Antibody side chains against a putative monooxygenase

The surface this antibody Fv covers, on a putative monooxygenase from Pseudomonadota, runs from the end of a helix through an acidic loop into a strand, and takes in the N-terminus and another loop nearby. All structures and binding effects described here are computed, and none has been measured.

Target sequence: MPKPHTVIVVLEARAGKEQALASGLKAVVKPSRSEDTCLEYRLHQNSDNPTQFVLYEQWESREKYQEQFTKLIL

Starting design: VH: QVQLVESGGGLIQPGGSLRLSCAASGFTLSWRAMSWVRQAPGKGLEWVSVITKDGNIYYADSVKGRFTISRDNSKNTLYLQMNSLRAEDTAVYYCARTIYDSPTFKYWGQGTLVTVSS VL: QSALTQPPSASGSPGQSVTISCTGTSSNNIGDRPVSWYQQHPGKAPKLMIYEDDYRASGVPDRFSGSKSGNTASLTVSGLQAEDEADYYCSSSDDNGDSAVFGGGTKLTVL

Folding the sequences together gives this model.
Amino acid sequence: MPKPHTVIVVLEARAGKEQALASGLKAVVKPSRSEDTCLEYRLHQNSDNPTQFVLYEQWESREKYQEQFTKLIL
Amino acid sequence: QVQLVESGGGLIQPGGSLRLSCAASGFTLSWRAMSWVRQAPGKGLEWVSVITKDGNIYYADSVKGRFTISRDNSKNTLYLQMNSLRAEDTAVYYCARTIYDSPTFKYWGQGTLVTVSS
Amino acid sequence: QSALTQPPSASGSPGQSVTISCTGTSSNNIGDRPVSWYQQHPGKAPKLMIYEDDYRASGVPDRFSGSKSGNTASLTVSGLQAEDEADYYCSSSDDNGDSAVFGGGTKLTVL
Repeated sequence: MPKPHTVIVVLEARAGKEQALASGLKAVVKPSRSEDTCLEYRLHQNSDNPTQFVLYEQWESREKYQEQFTKLIL
Repeated sequence: QVQLVESGGGLIQPGGSLRLSCAASGFTLSWRAMSWVRQAPGKGLEWVSVITKDGNIYYADSVKGRFTISRDNSKNTLYLQMNSLRAEDTAVYYCARTIYDSPTFKYWGQGTLVTVSS
Repeated sequence: QSALTQPPSASGSPGQSVTISCTGTSSNNIGDRPVSWYQQHPGKAPKLMIYEDDYRASGVPDRFSGSKSGNTASLTVSGLQAEDEADYYCSSSDDNGDSAVFGGGTKLTVL
């Protein structure tokens, strides 16, 4: 039985760049959620340390995640 | 490609029972929230029920206690068991798949007509 | 009594713009909830046009736009075409976030 592919991305902004990173990450949330193969896509920021961000993602397969990632870097 | 096909509609007397089916293809049904939405002839859309990917189930007040949503993951099929049918249940019944975590319905079937009349 | 209030009808001439409103109640406030818009032609299933207040669904022309301010969402159709004549429904979530509520619908006529 196939199971979803989970991805956890941990990011840290340089000091003073927290808002720039947050804005860039927020801009991809809704487009990523609209992809047919996306099951979960959530952005978290550490309220005690706003330089720390986590993306929690689930996709229908590893192959579908890799296809989406390739589209983003091209 | 995502496809939803409803079946099982027909003419039934008040107090009767009917089971609707929605065959899904192009995605794994149990990974998505799935809803039934109905539309009485000449009227607006009315949400009926949802089963979430975690198996939580909600119903509109108008159908609670009479309708049961379920799914068979081995058949990739959603069901609506309708008991104690009333004239006001007369409608086209759609199954619909949400996108992401809100009740936003990107994919709809063609609908199946249920007519409850003496 | 729909949880969301829409005007029952709206109209415009080809090339004009029309805005359709969708208002929640105090108990069904939509300010913090995502609003979607559906187009339905006679005899057809609804089609998702706008989601998350202002995002166009794939394949929807950019003359359809959504917005929300406070407890009122709006669908604007600019450059009206004959094919835009249809029923339009807004939708949002209820308290649990998994159940939907719909507006009563607006019949858009293109004159």

Numbering is sequential along each chain rather than by an antibody scheme. At the start, VH faces the target's N-terminus, Asp36, Leu39, Glu40 and Glu60, while VL meets the helix at Lys30 and Ser34. Each design is made from, and compared with, the best so far, called the working design.

Replacing VH Trp31 with Tyr and VH Tyr100 with Arg computes as negative for binding. Trp31 rests against target Pro2, Lys3, Pro4, Leu39 and Glu60, while Tyr100 lies against target Arg33, Leu39 and Glu40, hydrogen-bonding to Glu40 and the Tyr41 backbone. The variant cannot be placed reliably, and either disturbed aromatic site could be responsible.

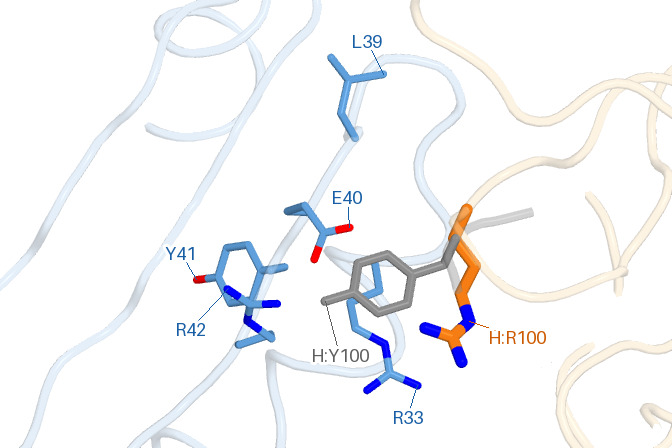
VH Tyr100 to Arg, with the old side chain gray, the new one orange, and target residues including Arg33, Leu39 and Glu40 blue. The close-ups each come from a single predicted structure, whose polar contacts are dashed; the text follows the consensus of the predictions, so the two can differ.

The predicted consequence of VH Lys106 to Phe with VL Tyr55 to Asn is weakened binding. The pair removes a salt bridge to target Asp36 and a ring lying against target Lys30. Either loss may matter, though the new contacts are uncertain.

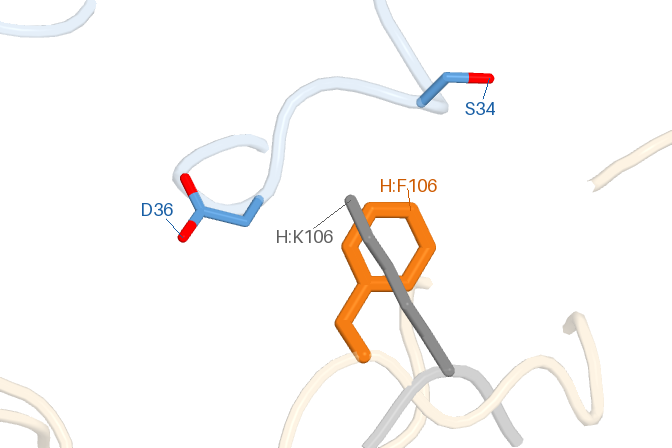
VH Lys106 to Phe, beside target Ser34 and Asp36.

Against the working design, VH Tyr107 to Trp with VL Arg33 to Ser ranks higher for predicted binding. Trp107 keeps the hydrogen bond to target Asp36 and spreads its larger ring over target Ser34 and Glu35; VL position 33 has no steady contact either way. VH Val2 now meets target Asp36, and VH Thr28 bonds to target Glu60, while the VH Lys53 and Lys106 salt bridges and the backbone bond made by VH Tyr100 disappear. Broader packing may help, but the replacements are not separated. Both carry forward.

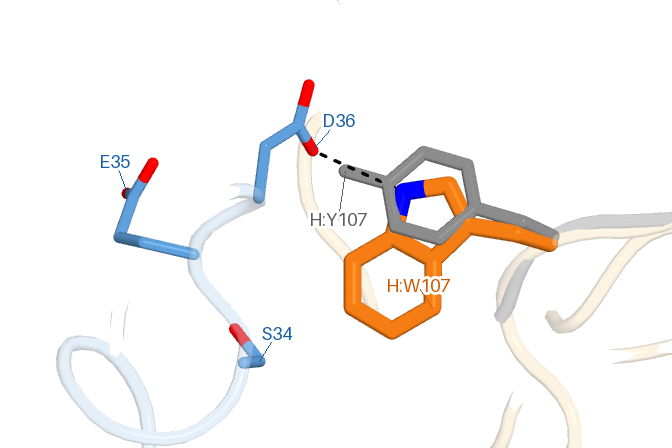
VH Tyr107 to Trp near target Ser34, Glu35 and Asp36, with the earlier binder overlaid on the variant's pose.

VH Arg97 to Ser with VH Tyr100 to Phe computes as strongly negative for binding. Serine is probably too short for arginine's bond to the target Asp36 backbone, and phenylalanine cannot make tyrosine's hydrogen bonds, now to target Glu40 and Arg42. No dependable pose emerges to confirm this.

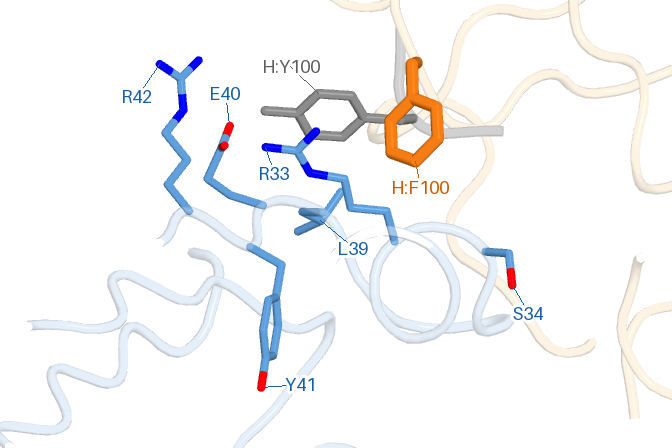
VH Tyr100 to Phe, overlaid on the earlier pose near target Arg33, Glu40 and Arg42.

The expected result of VH Trp31 to Tyr, VH Ile57 to Thr and VH Trp107 to Tyr is greatly weakened binding. Smaller rings replace the indoles at the target's N-terminus and acidic loop, whereas Ile57 has no stable contact to lose. The binder's position becomes uncertain.

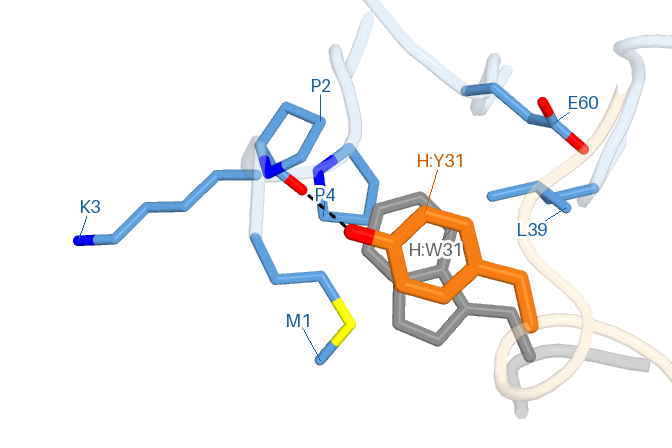
VH Trp31 to Tyr, with target Met1 to Pro4, Leu39 and Glu60.

The design with VH Phe27 to Leu and VL Tyr55 to Asp ranks far lower for modelled binding. Phe27 only grazes target Asp36 and Glu60, and Tyr55 lies against target Lys30. Aspartate could in principle pair with that lysine, but no reliable complex supports the idea.

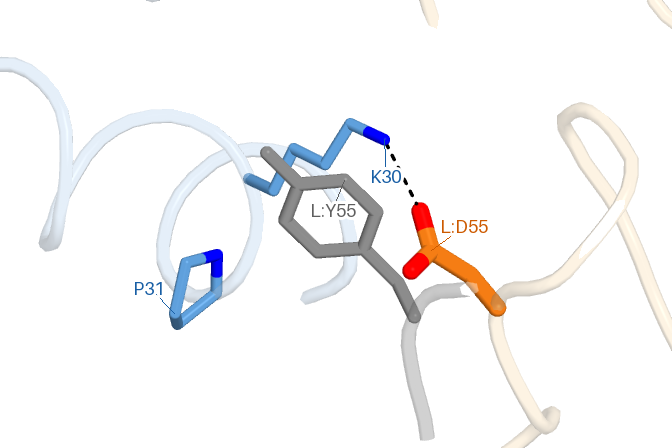
VL Tyr55 to Asp, next to target Lys30 and Pro31.

VH Trp31 to Tyr with VH Trp107 to Tyr is computed to be sharply negative for binding. Placement is again unreliable, now with VH Ile57 intact, so the ring replacements suffice for a large loss. At least one of these sites probably needs the broader face of tryptophan.

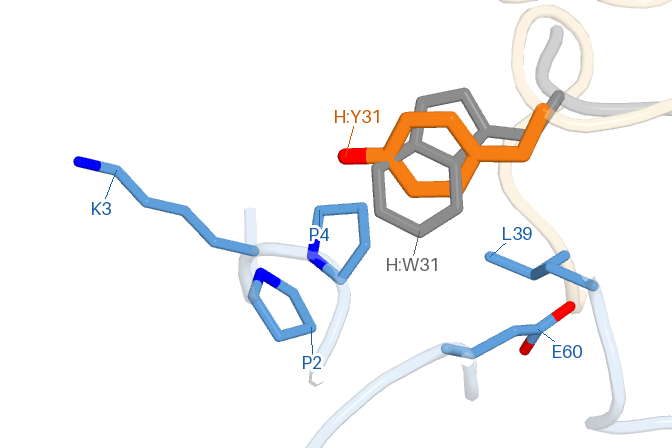
VH Trp31 to Tyr, among target Pro2, Lys3, Pro4, Leu39 and Glu60.

Combining VH Phe27 to Trp, VH Thr28 to Gly and VH Trp107 to Gln greatly weakens predicted binding. Glycine lacks the hydroxyl that Thr28 offers target Glu60, and glutamine has no ring to cover target Ser34 through Asp36. Both are plausible costs, but the new interface is unresolved.

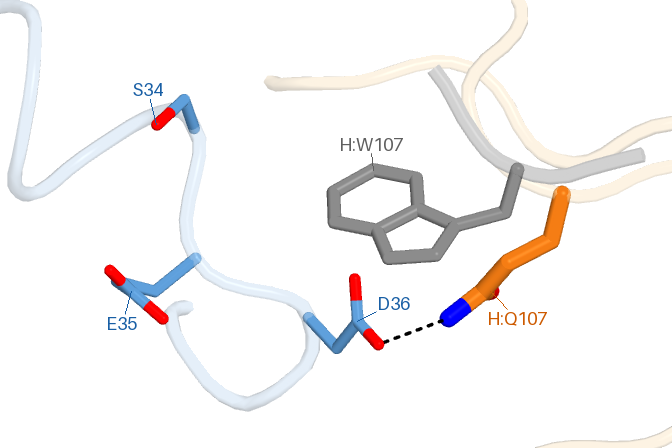
VH Trp107 to Gln, beside target Ser34, Glu35 and Asp36.

With VH Phe27 to Glu, VH Ile99 to Arg and VH Tyr100 to Arg, the design ranks far lower for expected binding. It gives up isoleucine's packing on target Ser34 and the ring beside target Arg33. Like charges may also repel, with glutamate near target Asp36 and Glu60 and the arginines near target Arg33, although the pose is too uncertain to tell.

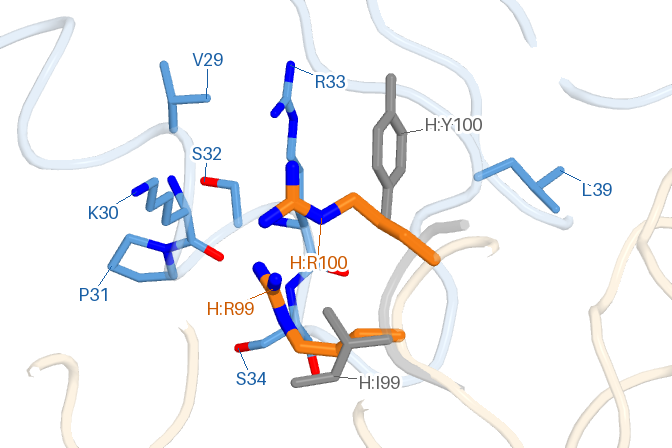
VH Ile99 to Arg and VH Tyr100 to Arg, overlaid on the earlier pose near target Val29 through Ser34 and Leu39.

The computed effect of VH Phe27 to Leu with VH Tyr100 to Val is strongly negative for binding. Valine's short side chain cannot hydrogen-bond to target Glu40 or Arg42. Phe27 has little target contact but may support its own loop, and without a trustworthy pose neither explanation is settled.

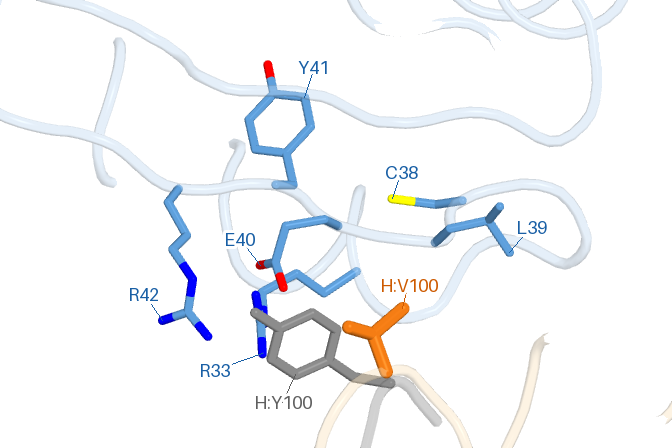
VH Tyr100 to Val, near target Arg33, Leu39, Glu40 and Arg42.

The modelled consequence of VH Thr28 to Leu, VH Ile99 to Phe and VH Lys106 to Asn is weakened binding. Leu28 trades hydrogen bonds with target Glu60 for packing on target Pro2, Phe99 reaches target Arg33 as well as Ser34, and Asn106 loses the bond to the target Ser34 backbone. VH Lys53 and Arg97 gain salt bridges, while VH Val2 and Trp107 lose packing. The gains apparently do not cover the losses.

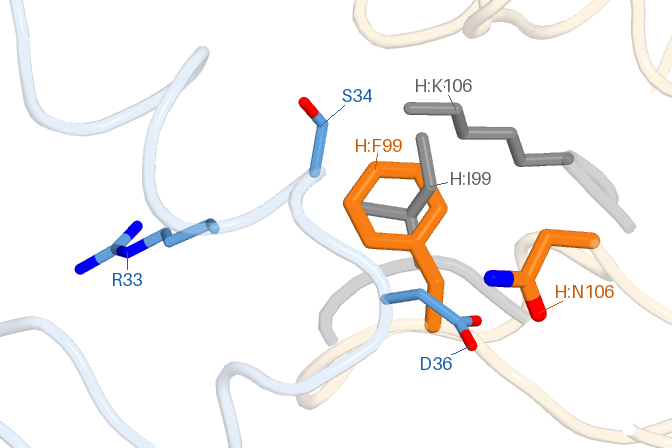
VH Ile99 to Phe and VH Lys106 to Asn, with target Arg33, Ser34 and Asp36.

Compared with the working design, VH Gly26 to Leu with VH Arg97 to Tyr ranks much lower for predicted binding. Gly26 merely brushes target Thr37, while Arg97 bonds to the target Asp36 backbone. Losing that bond or crowding the glycine site could explain the drop, but the variant has no clear placement.

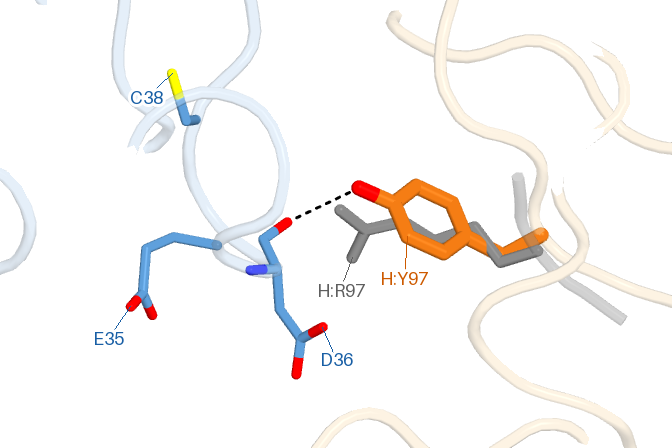
VH Arg97 to Tyr, near target Glu35, Asp36 and Cys38.

VH Lys53 to Arg with VH Tyr100 to Trp computes as positive for binding. Where Lys53 has no steady contact, Arg53 forms a salt bridge with target Glu40 and bonds to the target Leu39 backbone. Trp100 keeps the packing on target Arg33 and Glu40 and the Glu40 hydrogen bond, but lets go of target Leu39 and Arg42. Arginine's charge and reach, and an indole that can still donate a hydrogen bond, seem to suit this strand. Both replacements enter the working design.

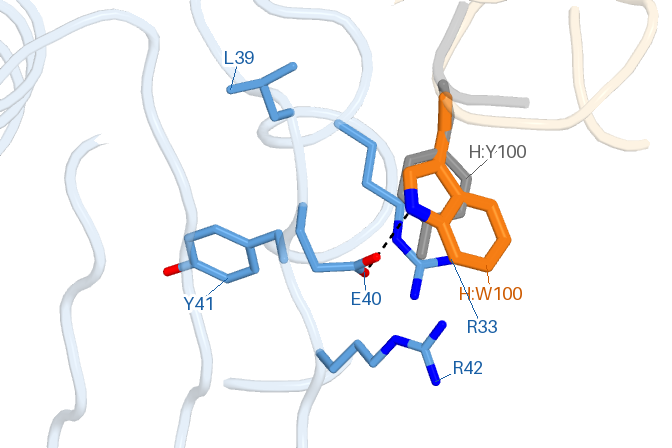
VH Tyr100 to Trp, beside target Arg33, Leu39, Glu40 and Arg42.

The predicted result of VH Thr98 to Ile with VL Asp94 to Ala is strengthened binding. Neither position holds a target contact before or after, and VH Trp107 loses its packing on target Glu35, so the contacts do not explain the gain. Both are kept.

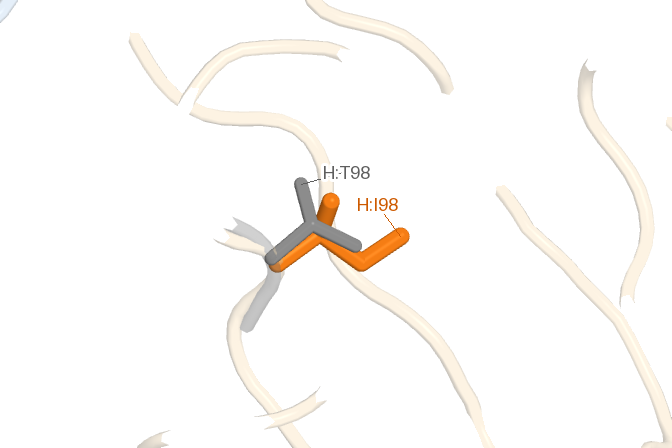
VH Thr98 to Ile, with no target residue close enough to draw.

The design carrying VH Phe27 to Arg and VH Ile99 to Phe ranks far lower for computed binding. The old residues skim target Asp36 and Glu60 and rest on target Ser34, respectively; the new ones cannot be located with confidence. Phe99 allows a defined pose in an earlier design, which casts some suspicion on Arg27 without isolating it.

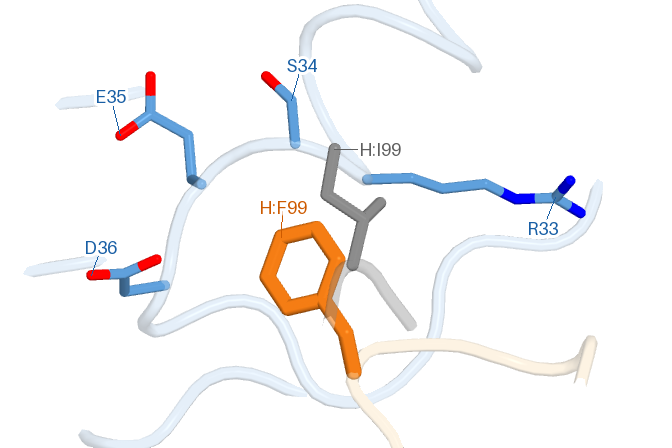
VH Ile99 to Phe, alongside target Arg33 through Asp36.

Together, VH Pro103 to Thr, VL Asp54 to Ser and VL Asp98 to Tyr compute as positive for binding. None engages the target steadily in either form, so direct contacts offer no explanation. Shedding negative charge might ease the approach to an acidic surface, but that is conjecture. All three carry forward.

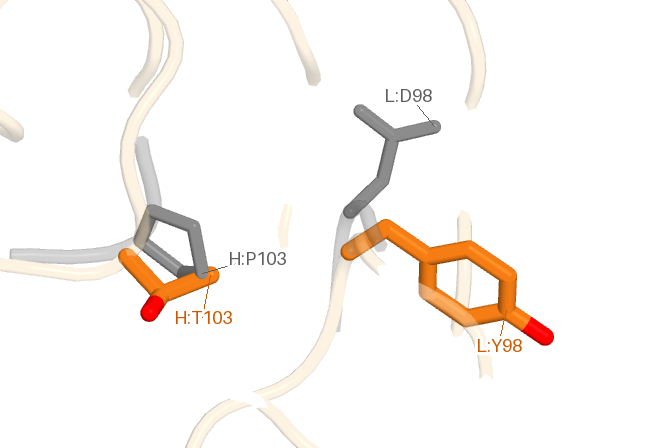
VH Pro103 to Thr and VL Asp98 to Tyr, with no target residue near enough to show.

The expected consequence of VH Gly26 to Ser with VH Arg53 to Ile is weakened binding. Ile53 loses both the salt bridge to target Glu40 and the bond to the target Leu39 backbone, while Ser26 loses only a glancing contact with target Thr37. The missing arginine is the likelier cause.

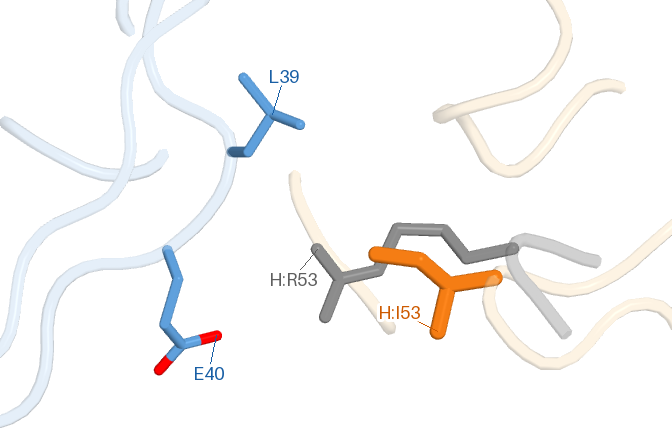
VH Arg53 to Ile, facing target Leu39 and Glu40.

Set against the working design, VH Trp31 to Arg, VH Arg53 to Lys and VH Trp107 to Tyr together rank far lower for predicted binding. Arg31 gains a salt bridge to target Glu60 and backbone bonds to target Pro2 and Glu60, but its packing shifts to target Met1, Pro4 and Leu39. Lys53 keeps arginine's contacts, and Tyr107 holds target Asp36 but leaves Ser34. VH Lys106 regains its salt bridge, while VH Val2 and Thr28 disengage. Added charge pairs appear to be a poor substitute for the arrangement with both tryptophans.

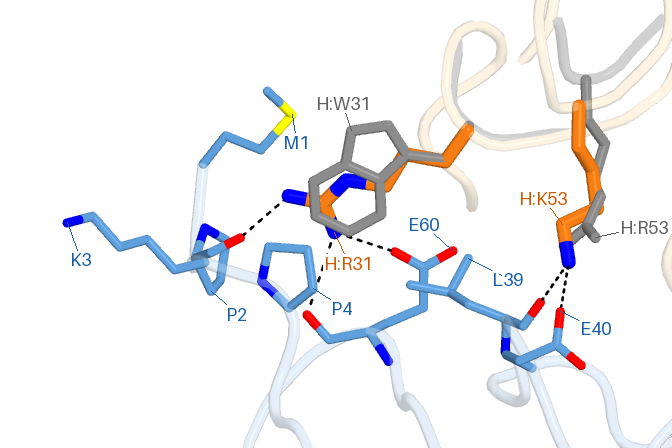
VH Trp31 to Arg and VH Arg53 to Lys, with target Met1 to Pro4, Leu39, Glu40 and Glu60.

The best design overall carries VH Arg53, Ile98, Trp100, Thr103 and Trp107, and VL Ser33, Ser54, Ala94 and Tyr98. It ranks far above the start for predicted binding, and its interface is modelled with confidence.

Final design: VH: QVQLVESGGGLIQPGGSLRLSCAASGFTLSWRAMSWVRQAPGKGLEWVSVITRDGNIYYADSVKGRFTISRDNSKNTLYLQMNSLRAEDTAVYYCARIIWDSTTFKWWGQGTLVTVSS VL: QSALTQPPSASGSPGQSVTISCTGTSSNNIGDSPVSWYQQHPGKAPKLMIYEDSYRASGVPDRFSGSKSGNTASLTVSGLQAEDEADYYCSSSADNGYSAVFGGGTKLTVL

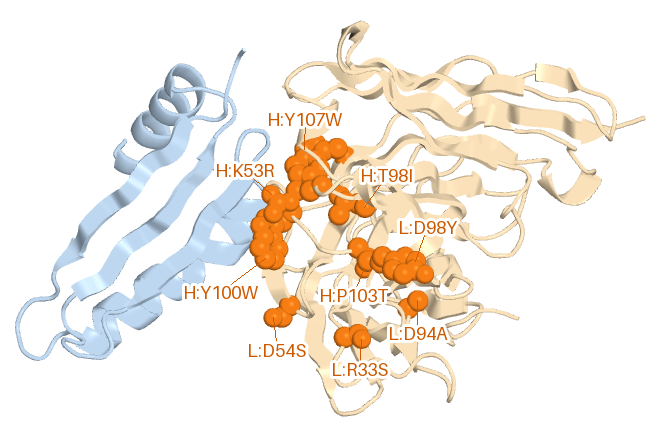
The final complex, with the target pale blue, the binder pale orange and side chains that differ from the start as orange spheres.

The predictions favor broad aromatic side chains at three sites: VH Trp31 against the target's N-terminus and Leu39, VH Trp100 against target Arg33 and Glu40, and VH Trp107 at target Ser34 and Asp36. The latter two also make hydrogen bonds. Around them, the models favor donors for the target's carboxylates and backbone: VH Thr28 and Arg32 at Glu60, VH Arg97 at Asp36, VH Lys106 at Ser34, and a long basic residue at VH position 53 for Leu39 and Glu40. On the helix, VH Ile99 supplies nonpolar packing, while VL Tyr51, Glu52 and Tyr55 surround target Lys30 with rings and an opposite charge.

The predictions disfavor designs that shrink or charge the three VH aromatic sites, strip those donors, or replace VH Phe27, VH Gly26 or VL Tyr55, and extra salt bridges alone are no sign of improvement. Positions outside the contact surface deserve attention too, since two designs that remove VL aspartates improve predicted binding. Every design changes several residues at once, so these preferences are firmer for the combinations than for any single replacement.